Biochemist: The target is phosphohistidine phosphatase from Geoalkalibacter: MQLFLVRHAKAVERSFDIPEENRYLTPEGRERFRSAAASLRKKGMAPEVIVSSPLVRAVQTAEILADALSFKGLLPVDELLAPGFSLAQLRKLLARHPGVNSLACVGHEPDLGEIGGALLKVSEAFSLSKGGVLALEWEPQAEEQGARFLWLLAKGEFYTDPATLTSH

The starting minibinder is: MSEEEKKFFELIEVLRFILEKLEELLKEPGGEPKRRRRAELFELTEDFEDVAEKFKEFPDPPEFEEVKELIEMAEEALEELEEEIRRQ

The two are predicted to dock like this:
Amino acid sequence: MQLFLVRHAKAVERSFDIPEENRYLTPEGRERFRSAAASLRKKGMAPEVIVSSPLVRAVQTAEILADALSFKGLLPVDELLAPGFSLAQLRKLLARHPGVNSLACVGHEPDLGEIGGALLKVSEAFSLSKGGVLALEWEPQAEEQGARFLWLLAKGEFYTDPATLTSH
Amino acid sequence: MSEEEKKFFELIEVLRFILEKLEELLKEPGGEPKRRRRAELFELTEDFEDVAEKFKEFPDPPEFEEVKELIEMAEEALEELEEEIRRQ
Repeated sequence: MQLFLVRHAKAVERSFDIPEENRYLTPEGRERFRSAAASLRKKGMAPEVIVSSPLVRAVQTAEILADALSFKGLLPVDELLAPGFSLAQLRKLLARHPGVNSLACVGHEPDLGEIGGALLKVSEAFSLSKGGVLALEWEPQAEEQGARFLWLLAKGEFYTDPATLTSH
Repeated sequence: MSEEEKKFFELIEVLRFILEKLEELLKEPGGEPKRRRRAELFELTEDFEDVAEKFKEFPDPPEFEEVKELIEMAEEALEELEEEIRRQ
């Protein structure tokens, strides 16, 4: 299956009067991600399901993604994707979507970077940039061979060499 | 007040907010979920590093004792949180 791990775009700065779960995207974060999401379609990103963390900034990012991909499916919110998401919870999430061959998950760091790193078997810490996307080919029910790296979108640039995951 | 002075004081307010959130995280009662606390610490660390880097961009770097003190306090809180969460 294809798995796309999406970190929410840039949100407003933390402040005393904004609950953490309600922090929303900046105008700049929205525009930058909208621009990058157009390039994702050209890279062949075509998820059958998009699932989002319940946090406002993740839902907003997921809606921008869905629009840019001309996505017509359901876009459920799942609490598994809230901060604290793990590889074990990813397997639970997959079980909620049987027969799906491509899934996009919109969530948070450090969770997504840790999952991506574990699936790719990289030894160094990896994290997604805001609005970043990691694309993997993964067989969750096969042998523990790990996933295959497809590409990374980071800071408006695409990377197809897996060595970029462990470089500085 | 100049635009640079205005930006400088805005950065101080962001730094004070980060420090307050770090202190709130340190004061949380036992039993709070480790993964949530770790996620909050990750984002606060990112925010702190961004602010600290921006202070270096001032052309006449202000040697305010207050800025140095706040940075040191934040660094100590980050280290203490990393250690506490690791033990949890």

Structural biologist: Every structure and binding effect here is a computer prediction, not a measurement.

Biochemist: What happens on changing the binder's phenylalanine 42 to tyrosine and aspartate 47 to leucine?

Structural biologist: The variant scores below the starting sequence, which remains the parent. Both positions lie in helix 2, but neither design docks reliably, so contacts cannot explain the loss.

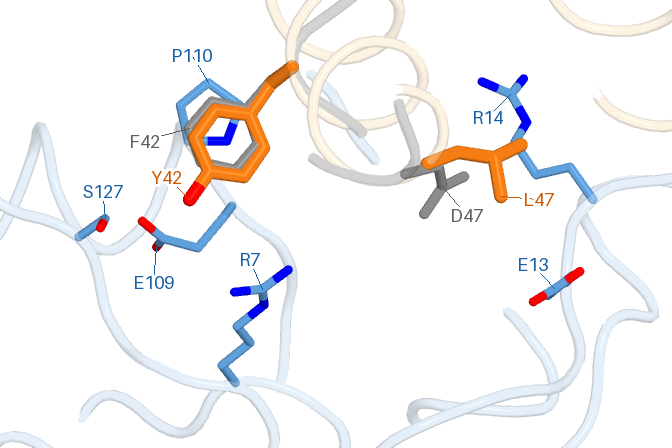
Phenylalanine 42 to tyrosine and aspartate 47 to leucine, with old side chains gray, new ones orange, and target residues, including Arg14 and Glu109, blue. Only one of the repeated predictions is pictured each time, with dashes for its possible hydrogen bonds; the text goes by what most predictions agree on, which may be fewer bonds.

Biochemist: And lysine 6 to glutamate with alanine 52 to lysine?

Structural biologist: The pair is predicted to be harmless, without benefit, and is dropped. Neither new side chain, in helices 1 and 2 respectively, touches the target consistently.

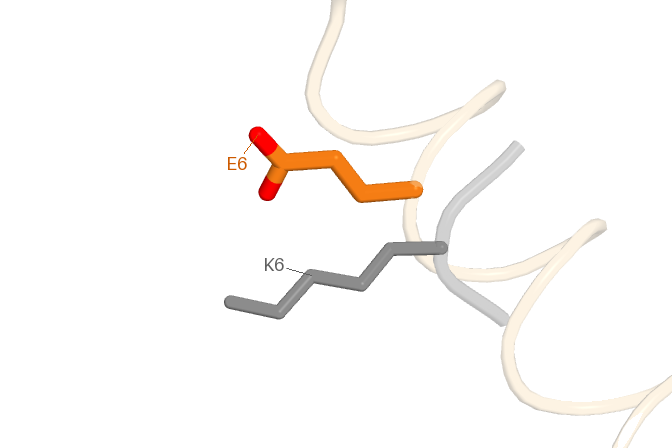
Lysine 6 to glutamate, with no target residue near enough to draw.

Biochemist: What about alanine 39 to leucine with phenylalanine 42 to arginine?

Structural biologist: These helix 2 changes are predicted to be harmful. With no dependable binding position before or after, the cause is unclear.

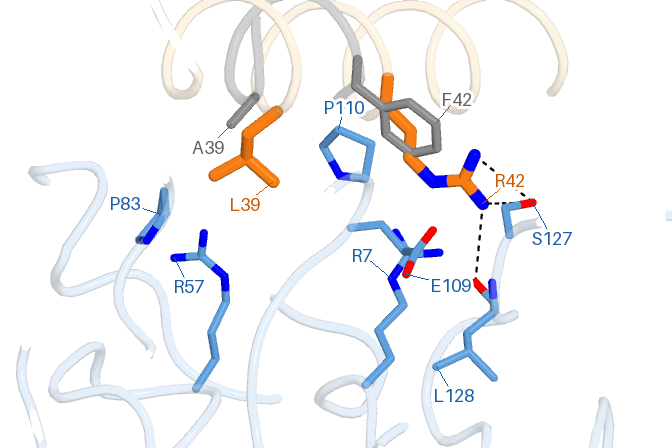
Alanine 39 to leucine and phenylalanine 42 to arginine, with target Pro83, Glu109 and Pro110.

Biochemist: Phenylalanine 17 to leucine with leucine 44 to asparagine?

Structural biologist: This also scores below the parent sequence. Helices 1 and 2 each lose hydrophobic surface, but the docking remains too uncertain to interpret.

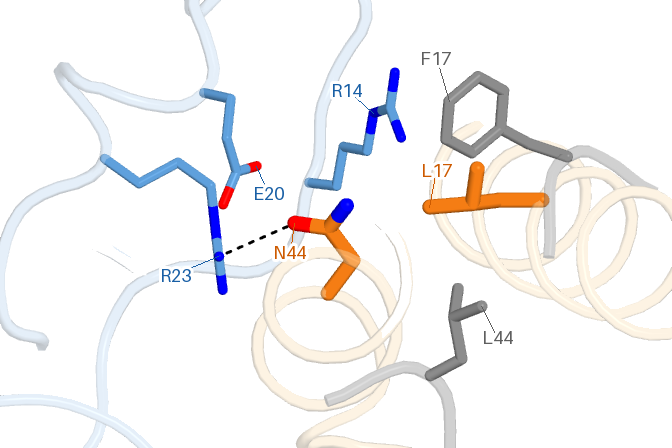
Phenylalanine 17 to leucine and leucine 44 to asparagine, the old binder overlaid on the new pose, with target Arg14, Glu20 and Arg23.

Biochemist: How about glutamate 40 to leucine with phenylalanine 55 to leucine?

Structural biologist: The variant scores above the parent sequence and replaces it. The binder now adopts a defined position, yet neither helix 2 leucine makes a lasting target contact, so the benefit may be indirect.

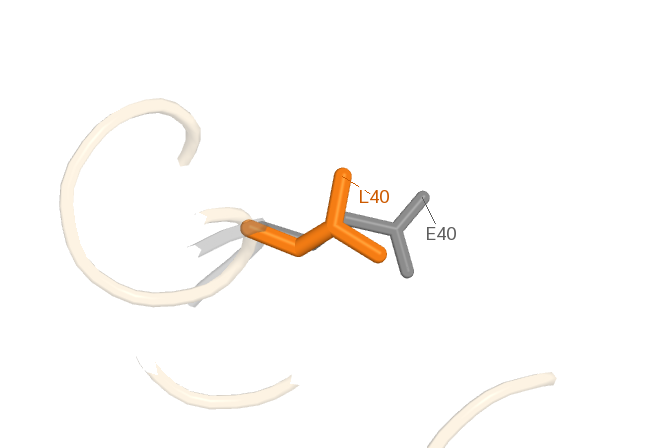
Glutamate 40 to leucine, with no target residue within drawing range.

Biochemist: And phenylalanine 17 to leucine with glutamate 20 to serine?

Structural biologist: It scores about level with the parent sequence, which stays. In helix 1, Phe17 lies against the target's Arg14, Ser15 and Phe16, whereas leucine reaches only Phe16. Binder Glu20 also rests on that ring, which serine merely grazes. Binder Arg35 loses contacts too, including a salt bridge to target Asp111, so these interactions seem dispensable or offset.

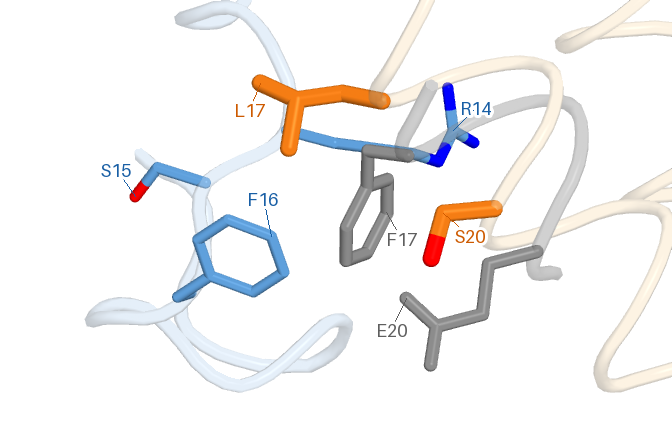
Phenylalanine 17 to leucine and glutamate 20 to serine, with target Arg14, Ser15 and Phe16.

Biochemist: What of valine 14 to leucine with phenylalanine 42 to leucine?

Structural biologist: That is predicted to be very harmful. In the parent sequence, Val14 meets target Glu13, and Phe42 covers target Glu109, Pro110 and Ser127. The variant no longer docks convincingly. Crowding at position 14 or losing the broad ring at 42 could be responsible.

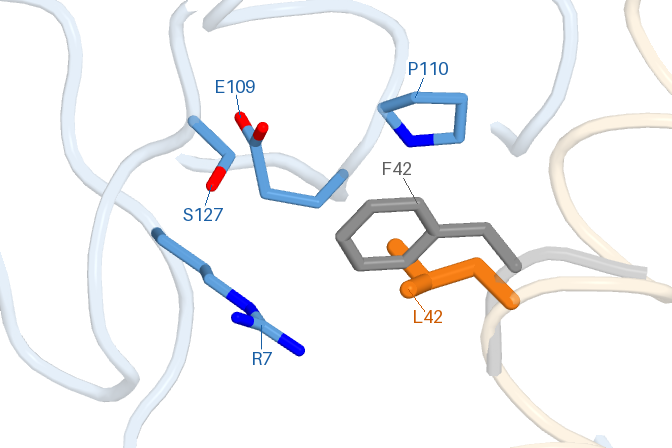
Phenylalanine 42 to leucine, with target Glu109, Pro110 and Ser127.

Biochemist: Phenylalanine 42 to valine with glutamate 43 to valine?

Structural biologist: This scores far below the parent sequence, and its placement is uncertain. It removes both the ring and Glu43's salt bridges to target Arg14 and Arg57. Valine also suits helices poorly, so several causes are plausible.

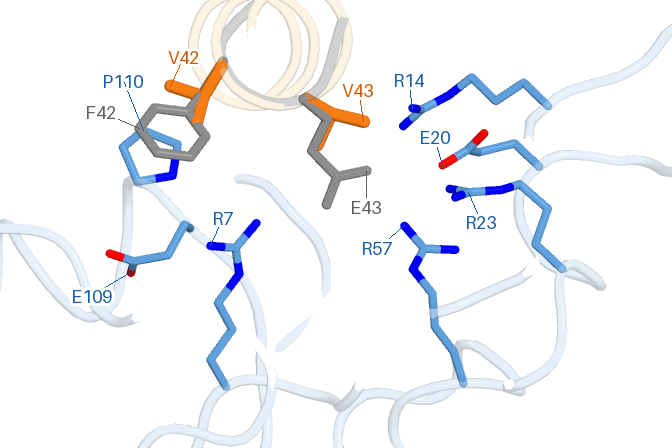
Phenylalanine 42 to valine and glutamate 43 to valine, overlaid on the earlier pose, with target Arg14, Arg57 and Pro110.

Biochemist: What does phenylalanine 17 to tyrosine do alone?

Structural biologist: It is predicted to be harmless but no improvement, so phenylalanine stays. Tyrosine meets the same target residues, Arg14, Ser15 and Phe16, and its hydroxyl apparently adds little.

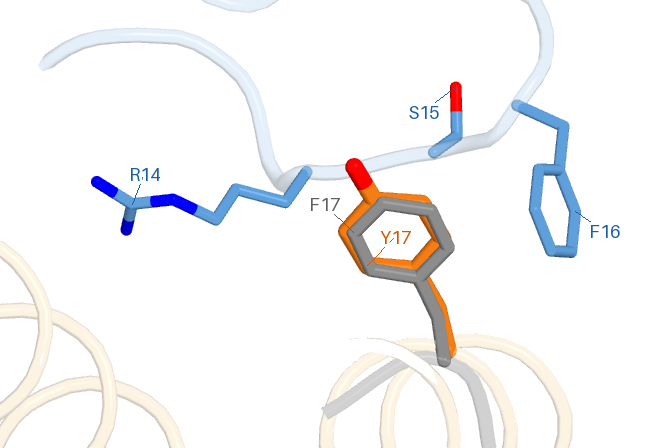
Phenylalanine 17 to tyrosine, with target Arg14, Ser15 and Phe16.

Biochemist: And alanine 39 to arginine?

Structural biologist: The variant scores below the parent sequence. Binder Ala39 sits against target Pro83, and with arginine the docking becomes unreliable. A long, charged side chain probably fits badly where a methyl group suffices.

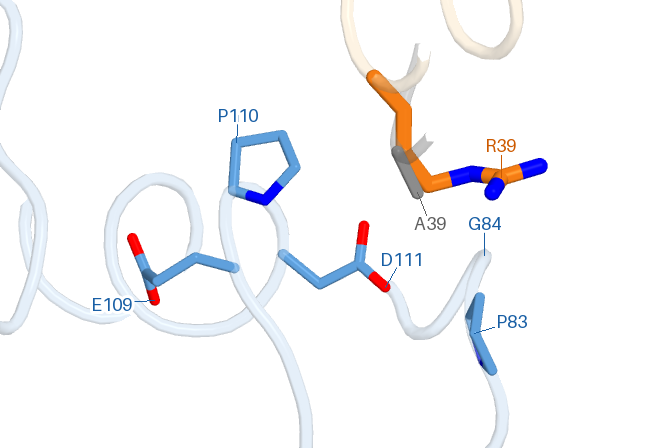
Alanine 39 to arginine, with target Pro83, Gly84 and Asp111.

Biochemist: Arginine 16 to lysine with glutamate 65 to glutamine?

Structural biologist: The predicted effect is neutral, and neither change is kept. These positions, in helices 1 and 3, have no persistent target contact before or after.

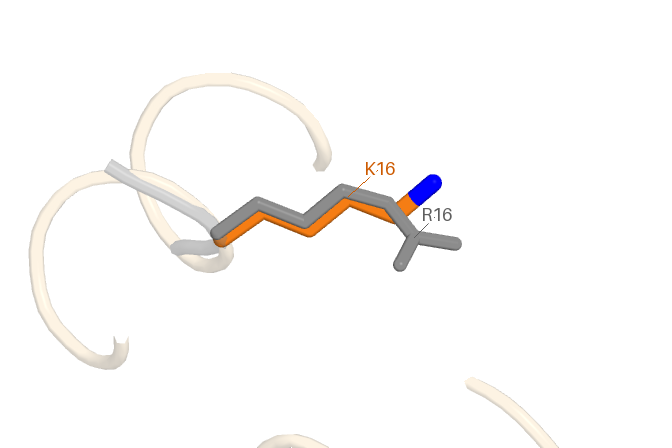
Arginine 16 to lysine, with no target residue close enough to show.

Biochemist: How about arginine 36 to tryptophan with glutamate 43 to arginine?

Structural biologist: Together they are predicted to be harmful, and the binder's position becomes uncertain. Arg36 in the parent sequence hydrogen-bonds to the backbone of target Pro83. Losing that bond may matter, as may putting a positive charge beside target Arg14 and Arg57.

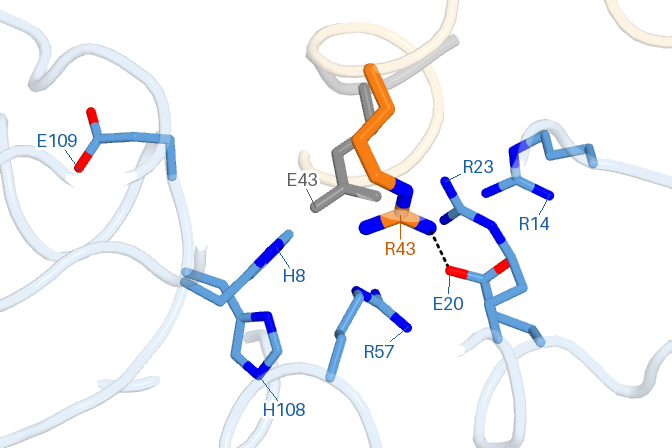
Glutamate 43 to arginine, with target Arg14, Arg23 and Arg57.

Biochemist: What about arginine 16 to glutamate with phenylalanine 17 to valine?

Structural biologist: The pair is predicted to be helpful, and both changes enter the parent sequence. Valine retains the contacts with target Arg14, Ser15 and Phe16, while binder position 16 has no steady partner in either design. The contacts leave the gain unexplained.

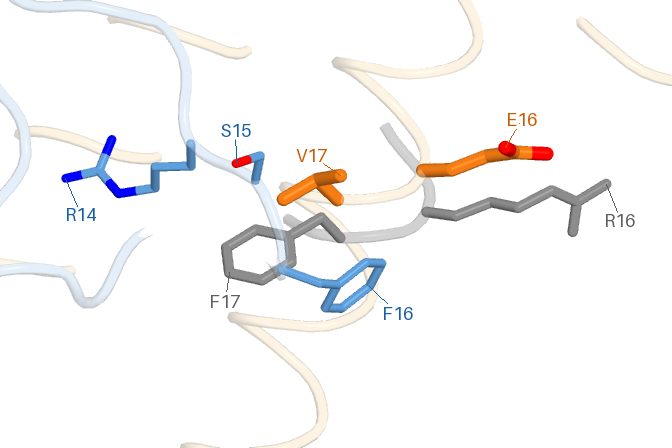
Arginine 16 to glutamate and phenylalanine 17 to valine, with target Arg14, Ser15 and Phe16.

Biochemist: Leucine 40 to asparagine with leucine 44 to tryptophan?

Structural biologist: This scores below the parent sequence. Binder Leu40 by now rests against target Glu20, whereas asparagine only brushes target Pro83. Position 44 meets target Arg14 either way, and binder Phe42 loses target Ser127. Poorer packing may contribute, though neither change can be singled out.

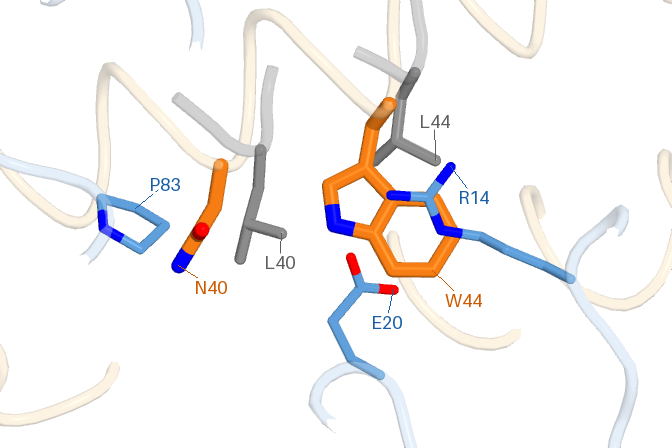
Leucine 40 to asparagine and leucine 44 to tryptophan, with target Arg14, Glu20 and Pro83.

Biochemist: And valine 14 to alanine?

Structural biologist: It scores far above the parent sequence and is carried forward. Valine presses against target Glu13, while alanine only skims that residue and neighbouring Arg14. Meanwhile, the binder's own Glu13 gains packing against target Ser15 and Phe16, plus a hydrogen bond to the latter's backbone. Binder Asp47 also escapes a close like-charge approach to target Glu13, although binder Phe42 loses target Ser127. The smaller side chain probably lets helix 1 settle better against the loop.

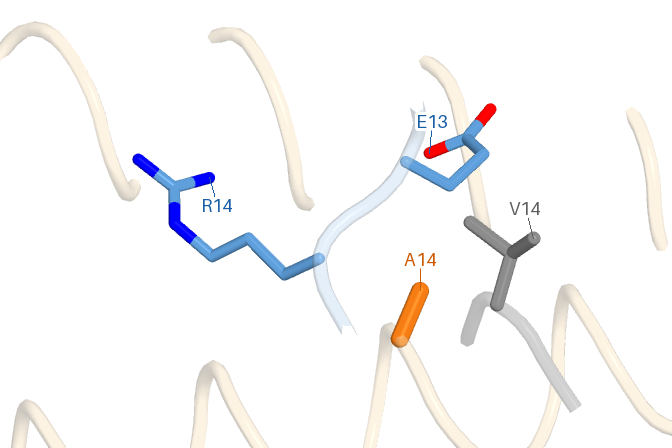
Valine 14 to alanine, with target Glu13 and Arg14.

Biochemist: What of phenylalanine 42 to tryptophan with glutamate 43 to glutamine?

Structural biologist: These changes are predicted to be helpful, and both are kept. Tryptophan holds target Glu109 and Pro110 and regains Ser127. Glutamine trades salt bridges with target Arg14, Arg23 and Arg57 for a hydrogen bond to the Glu109 backbone, and removes a negative charge near target Glu20. Binder Arg35 also gives up several contacts while gaining target Gln89. Broader packing or less repulsion could explain the gain.

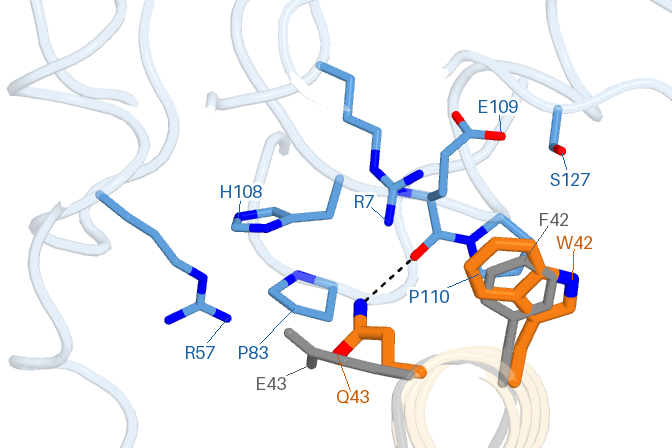
Phenylalanine 42 to tryptophan and glutamate 43 to glutamine, with target Arg57, Glu109, Pro110 and Ser127.

Biochemist: Glutamate 84 to isoleucine with glutamine 88 to methionine?

Structural biologist: The variant scores below the parent sequence. Neither position, in helix 3 and the tail, engages the target steadily before or after. Binder Arg35 swaps target Gln89 for Phe85, Ser86 and Glu114, but that does not clearly explain the decline.

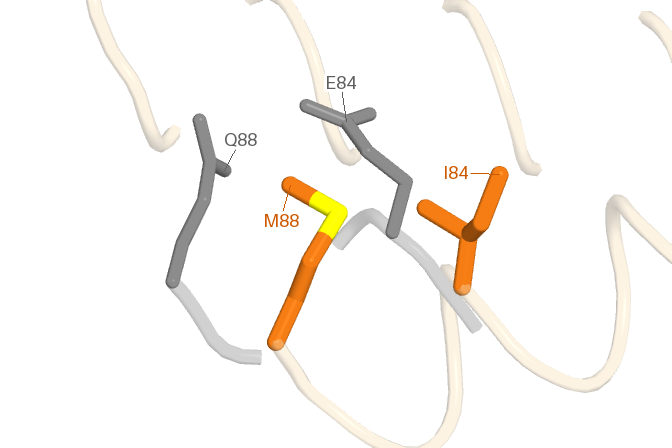
Glutamate 84 to isoleucine and glutamine 88 to methionine, the old binder overlaid on the new pose, with no target residue in range.

Biochemist: Which design comes out best?

Structural biologist: The one combining Ala14, Glu16, Val17, Leu40, Trp42, Gln43 and Leu55, which scores far above the start: MSEEEKKFFELIEALEVILEKLEELLKEPGGEPKRRRRALLWQLTEDFEDVAEKLKEFPDPPEFEEVKELIEMAEEALEELEEEIRRQ

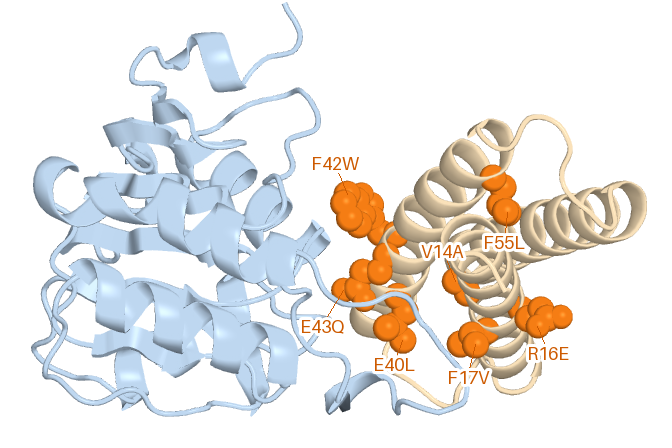
The final complex, with the target pale blue, the binder pale orange and side chains that differ from the start as orange spheres.

Biochemist: What does this target want from a binder?

Structural biologist: The predictions favor helix 1 lying against the target's Arg14 to Phe16 loop through binder Glu13, Glu16 and Val17. A small residue at binder position 14 is the clearest lesson, while 17 tolerates several hydrophobic or aromatic side chains.

On helix 2, they favor a small Ala39 against target Pro83, and a broad Trp42 over target Glu109, Pro110 and Ser127, paired with neutral, polar Gln43. Around these, binder Arg35 and Arg36 hydrogen-bond to the target backbone, and binder Arg38, Glu46, Asp47 and Lys54 form modelled salt bridges with target Glu114, Arg7, Arg14 and Glu13, respectively, though no variant isolates their value.

The predictions argue against arginine at binder position 39. Extra bulk at 14, smaller aliphatic residues at 42 and a positive charge at 43 also look unfavorable, but that evidence comes from paired changes.